# Minibinder substitutions against a DUF3870 domain-containing protein

A phenylalanine on a β-strand marks this binding site on a DUF3870 domain-containing protein from Bacillaceae. Strands form the floor of the site, with loops and helices around them. The effects on binding described here were estimated from computed structures, and neither has been checked experimentally.

Target sequence (possibly one domain of the protein): MVSNNTILTTGFAQLPKGTTQYEKYQSLAVVLVINVETEVIEDVEFTFIADLTNYYLTSLVRGYDLKQGINPLIEILRSRVLIPSQGAVIQSIKSAWDRYKESKTLAYAL

Starting 65-residue minibinder: SERERLRAELRRLDAQIDAANREMMGYGERNASDVSQETQLRFAEYFAHLKSLMRRFRRVEAELS

Modelled complex:
Amino acid sequence: MVSNNTILTTGFAQLPKGTTQYEKYQSLAVVLVINVETEVIEDVEFTFIADLTNYYLTSLVRGYDLKQGINPLIEILRSRVLIPSQGAVIQSIKSAWDRYKESKTLAYAL
Amino acid sequence: SERERLRAELRRLDAQIDAANREMMGYGERNASDVSQETQLRFAEYFAHLKSLMRRFRRVEAELS
């Protein structure tokens, strides 16, 4: 269940050539649900076909406090996600983070 | 046979997943610099459709195992 004080951001990245998903789908997408008061990632989903991969990634990302910046999360992903698509996972998350940051900047501009 | 029907359904779902992914990515690329909630929620609609097809695919695949 997501709270009333959330926004949704999205990100995507190209999968590395030579993976089975690249030949079929070419890309990876992520959706983040972020609480705007706490800046905690309340929920996350990825577009991997394999349920286990999506589940494991969710377990690493859900609950992350973005007030720390994105780099500690990237370090977790680098150390724990030892698959050929690691770069795409990281890039998709950074893409969604950039959109989140930009959306905050626009809110200040009125 | 039942297995032949299930394999045909997997092929149909696989093609639908490929098409849904292409539509989602096309929308995302055309709107890559737009951070508005309207655009993010529209992307999420494509995303949800793709995920629903993936879930159906996994259910049929499990029936073949």

The binder's first helix lay along target K24, Y25 and F12, its connecting loop met target R99, and its second helix ran from target L8 to D51. Each variant carried substitutions in the binder and was compared with the reference, the best design up to that point.

## 1. N21->I/V35->N

N21->I/V35->N was predicted to be strongly deleterious. Binder N21 had hydrogen-bonded to target S27 and the Y25 backbone, which an isoleucine side chain cannot do. Binder V35, in the loop, had packed against target R99, E102 and S103, a role less suited to polar asparagine. No reliable complex emerged, and either change could have been responsible.

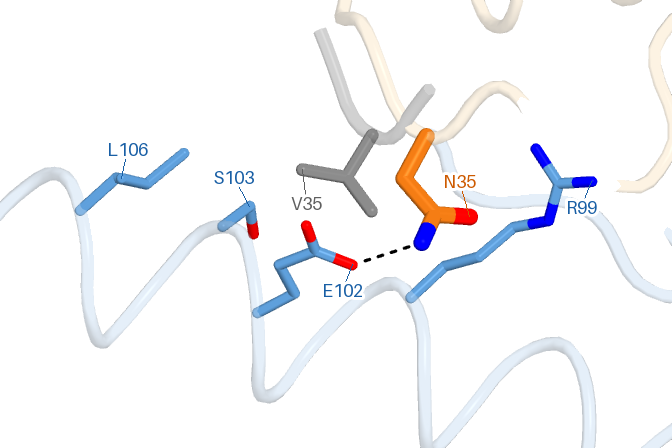
V35->N near target R99, E102, S103 and L106, with the old side chain gray, the new one orange and target residues blue. The close-ups each come from a single predicted structure, whose polar contacts are dashed; the text follows the consensus of the predictions, so the two can differ.

## 2. E29->T/Q40->Y

Predicted binding was far weaker with E29->T/Q40->Y. Binder E29 had rested on target F12, while binder Q40 had packed on target L8 and hydrogen-bonded to T10. Threonine may have been too short, or tyrosine too bulky, but the binder's placement was too uncertain to tell.

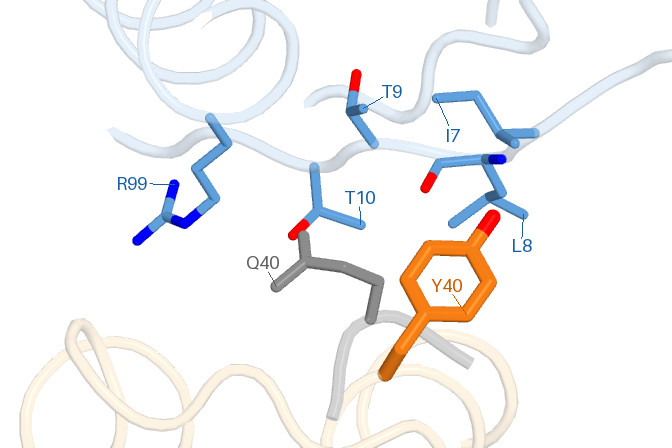
Q40->Y, laid onto the reference pose, with target I7, L8, T9, T10 and R99.

## 3. F47->V

F47->V was predicted to be neutral, and the reference stayed. The binder's ring had spanned target A29, V30, V31, E45, F46 and T47, whereas valine reached only V31 and T47. Binder A44 gained contact with target V31, perhaps offsetting some of the loss.

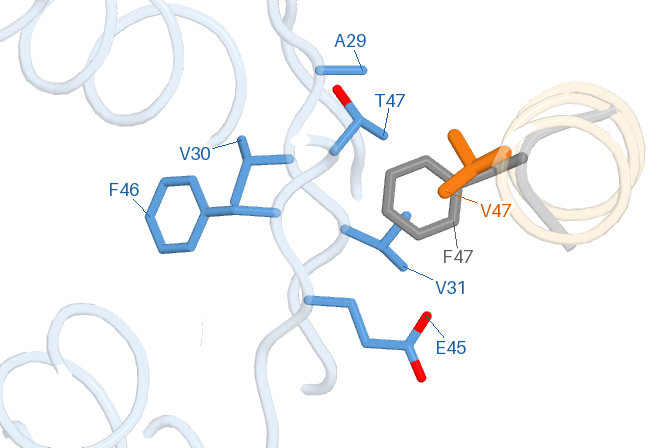
F47->V with target A29, V30, V31, E45, F46 and T47.

## 4. G28->V/A32->Q

G28->V/A32->Q weakened predicted binding sharply. Binder G28, in the first helix, had grazed target F12, and the backbone of binder A32 had hydrogen-bonded to target R99. Larger side chains may have crowded the interface or disturbed the turn, though no dependable model showed how.

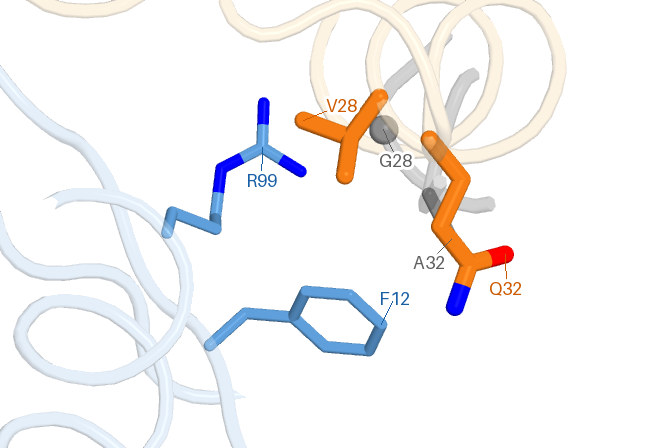
G28->V/A32->Q with target F12 and R99.

## 5. F57->W

F57->W was predicted to be beneficial and became the reference. Binder F57, late in the second helix, had made no consistent target contact. Tryptophan packed against target Q21 and I49, suggesting that its larger ring bridged a gap phenylalanine had left open.

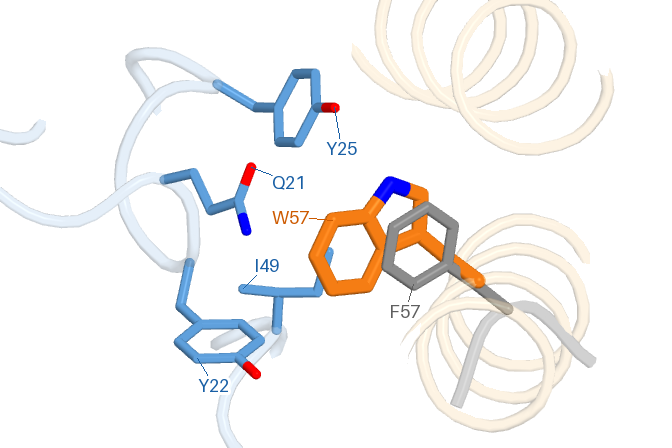
F57->W with target Q21, Y22, Y25 and I49.

## 6. F47->K/K51->V

With F47->K/K51->V, predicted binding fell steeply. Lysine put a charge where binder F47 had covered the largely nonpolar patch around target V31. Valine could not reproduce the hydrogen bond from binder K51 to the target F46 backbone. Both were plausible causes, and the complex could not be modeled with confidence.

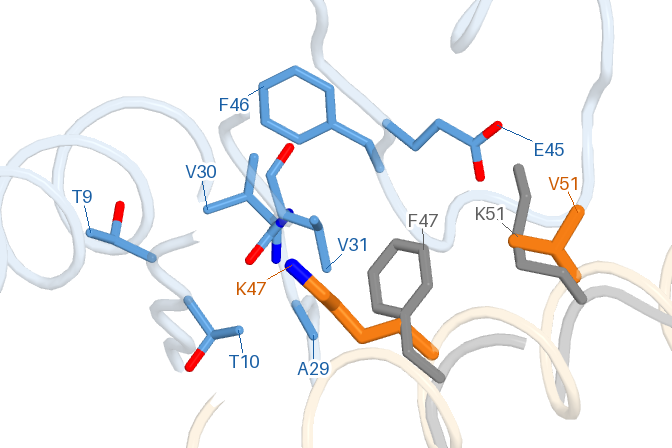
F47->K/K51->V, superimposed on the reference pose, with target T9, T10, A29, V30, V31, E45 and F46.

## 7. Q40->N

Q40->N left predicted binding about the same and was not kept. The shorter amide still packed on target L8 but traded its hydrogen bonds to T10 for bonds to R99 and the L8 backbone. The binder D34 backbone also bonded to target R99, while binder W57 lost target Q21. Gains and losses apparently balanced.

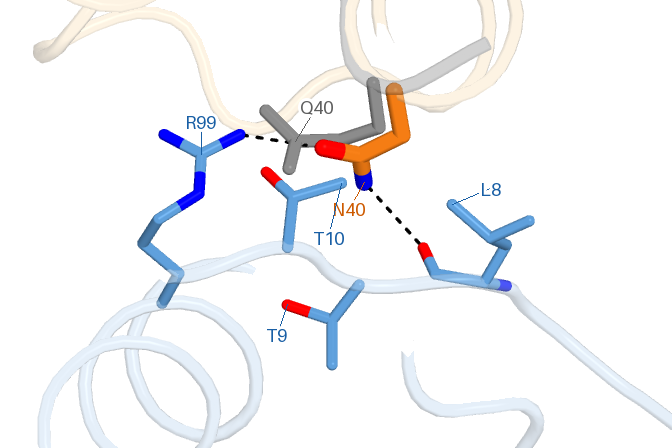
Q40->N with target L8, T9, T10 and R99.

## 8. E61->D

E61->D was predicted to be neutral and was set aside. Near the binder's C-terminus, glutamate had only brushed target Q21, and the shorter aspartate made no lasting contact. Binder W57 again lost target Q21, at little apparent cost.

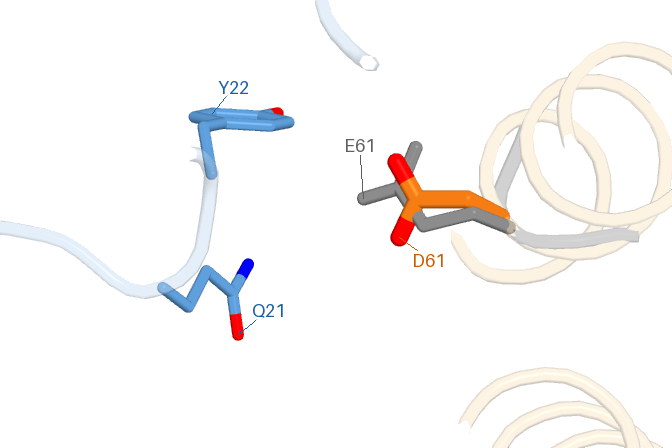
E61->D with target Q21 and Y22.

## 9. N21->S/Q40->N

Predicted binding was stronger with N21->S/Q40->N, which became the reference. Binder S21 preserved the hydrogen bonds to target S27 and the Y25 backbone and packed on Y25. Binder N40 again bonded to target L8 and R99, and the binder D34 backbone to R99. Since Q40->N alone had been neutral, the gain pointed to serine or the combination. A compact hydroxyl may have fitted more closely beside the tyrosine.

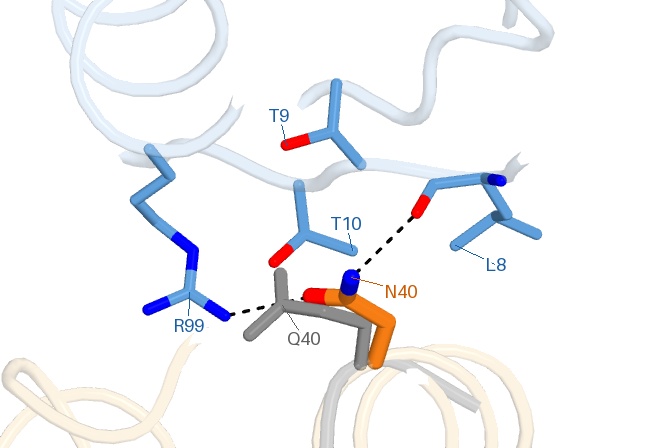
Q40->N with target L8, T9, T10 and R99.

## 10. E29->Q

E29->Q made no clear difference to predicted binding and was not retained. Glutamine lay against target F12 as glutamate had, suggesting that the charge mattered little. New packing of binder N40 on target T10 and binder M54 on target F48 brought no evident advantage.

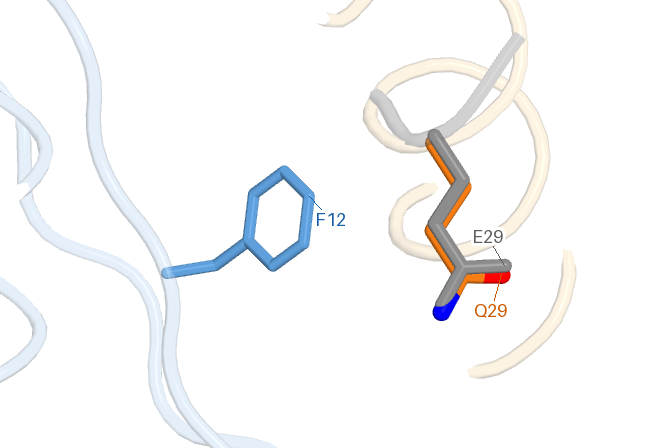
E29->Q with target F12.

## 11. D34->W

D34->W was predicted to be highly deleterious. Binder D34 had bonded to target R99 through its backbone, so the side chain's role was probably indirect. Aspartate often stabilizes turns, and a bulky ring may have upset this loop. The variant yielded no trustworthy binding position.

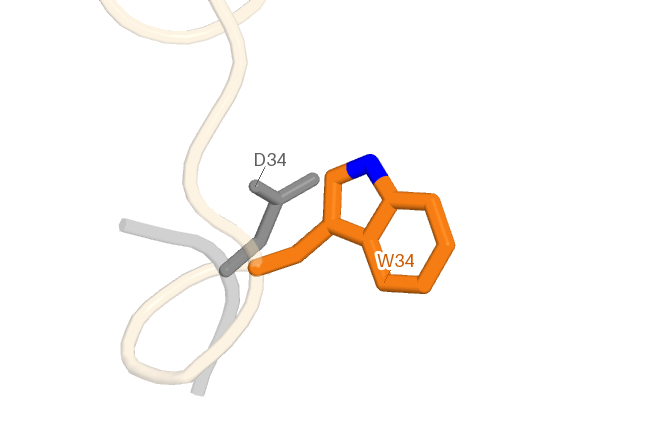
D34->W, laid onto the reference pose, with no target residue close enough to be drawn.

## 12. F47->I

Predicted binding was weaker with F47->I. Isoleucine retained target A29, V31 and T47 but lost V30, E45 and F46. Binder K51 stopped packing on target T47, although binder N40 gained contacts with target T9 and T10. Lost coverage alone did not explain the result, because the smaller valine had been neutral in an earlier reference.

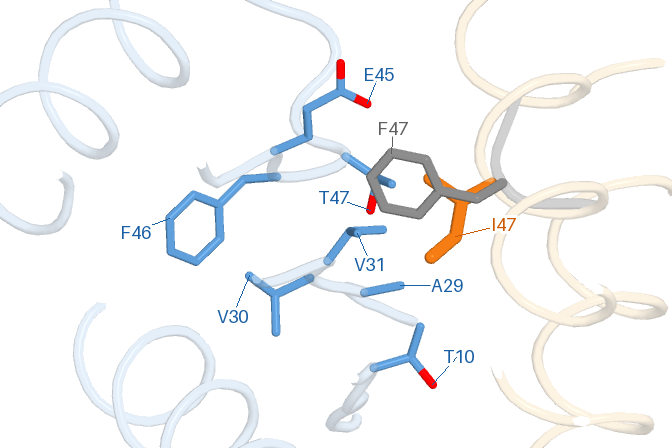
F47->I with target T10, A29, V30, V31, E45, F46 and T47.

## 13. D18->K

D18->K was predicted to be beneficial and was carried forward. In the binder's first helix, aspartate had skimmed target K24 and Y25, and lysine just as lightly touched E23 and K24. A positive charge might suit E23, but no salt bridge appeared, and the contacts left the gain unexplained.

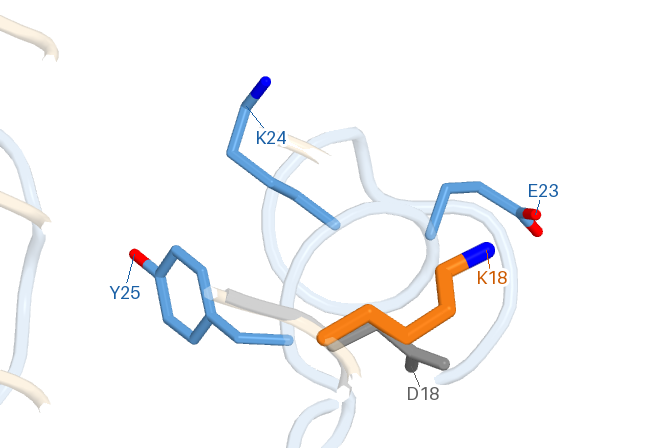
D18->K with target E23, K24 and Y25.

## 14. L41->F/Y46->R

L41->F/Y46->R was predicted to be neutral, leaving the reference in place. Neither position in the binder's second helix had steadily touched the target. F41 now reached target L8, R46 remained out of contact, and binder N40 gained packing on target T10. The added contacts gave the pair no net benefit.

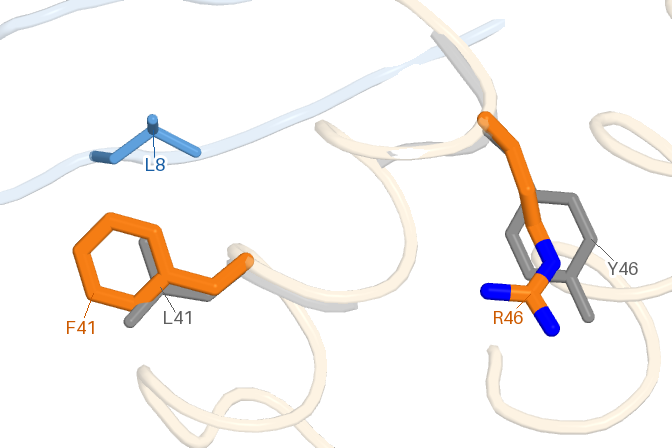
L41->F/Y46->R with target L8.

## 15. W57->M

Predicted binding was much weaker with W57->M. In the reference, the binder's tryptophan had packed on target K24 and I49, but methionine held only I49. Binder M54 also lost target Y25, while binder K18 gained packing on target K24. Like the earlier phenylalanine, methionine seemed unable to fill this space as the broad indole did.

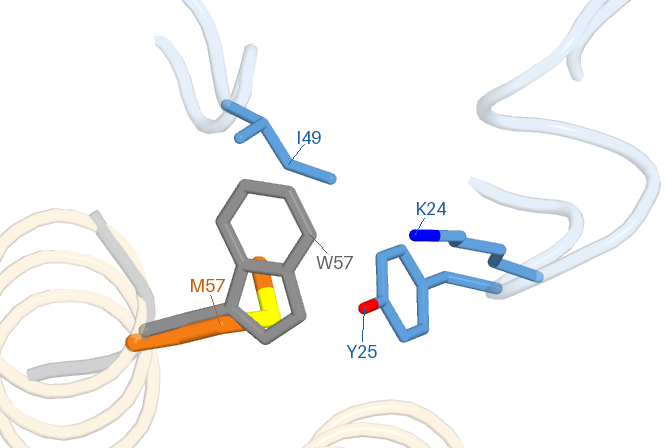
W57->M with target K24, Y25 and I49.

## 16. R7->E

R7->E had a neutral predicted effect and was not adopted. Neither side chain, near the binder's N-terminus, made sustained target contact, which probably explains why reversing the charge was tolerated.

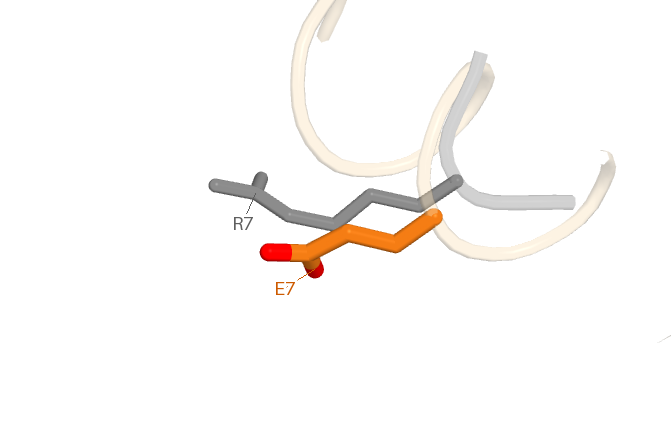
R7->E, with no target residue near enough to be shown.

## 17. D34->E

D34->E was predicted to be strongly deleterious. Glutamate lost the backbone hydrogen bond to target R99 and only grazed that residue. Binder T39 bonded to R99 instead, and binder Q37 lost its bond to the target L8 backbone. With charge preserved, this result, alongside D34->W, suggested that the loop depended on aspartate's short geometry.

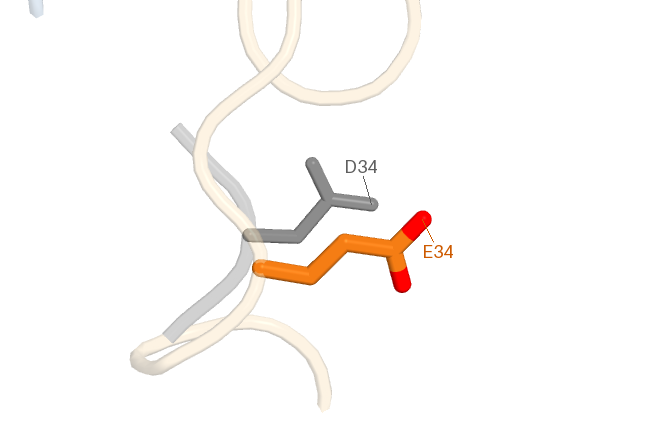
D34->E, with no target residue within drawing range.

## Best design

The best design combined D18->K/N21->S/Q40->N/F57->W. Its predicted binding was far stronger than that of the starting design, and its interface was modeled with confidence.

Final sequence: SERERLRAELRRLDAQIKAASREMMGYGERNASDVSQETNLRFAEYFAHLKSLMRRWRRVEAELS

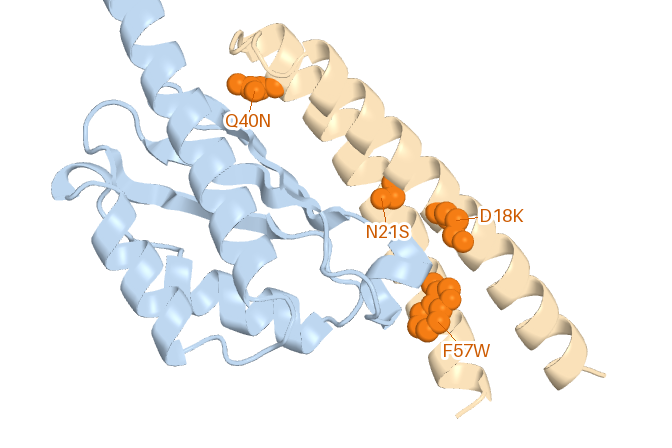
The final complex, with the target pale blue, the binder pale orange and side chains that differ from the start as orange spheres.

## What the target wants from a binder

The predictions favored a large aromatic at binder position 57, with tryptophan reaching target K24 and I49. They also favored a small hydrogen-bonding residue at binder position 21, facing target Y25 and S27, and lysine over aspartate at binder position 18. Either amide served at binder position 40, beside target L8. Phenylalanine at binder position 47 gave the widest coverage around target V31, although valine was tolerated.

The modeled interface also rested on positions never varied. Binder I17, M24, M25, F43, A44, L50 and M54 supplied nonpolar packing, while binder D14 and R58 formed salt bridges with target K24 and D51, respectively.

The predictions favored keeping binder D34 in the loop beside target R99, and argued against tryptophan or glutamate there, methionine at 57 and isoleucine at 47. The pairs N21->I/V35->N, E29->T/Q40->Y, G28->V/A32->Q and F47->K/K51->V were also strongly disfavored, although their individual substitutions were never tested alone.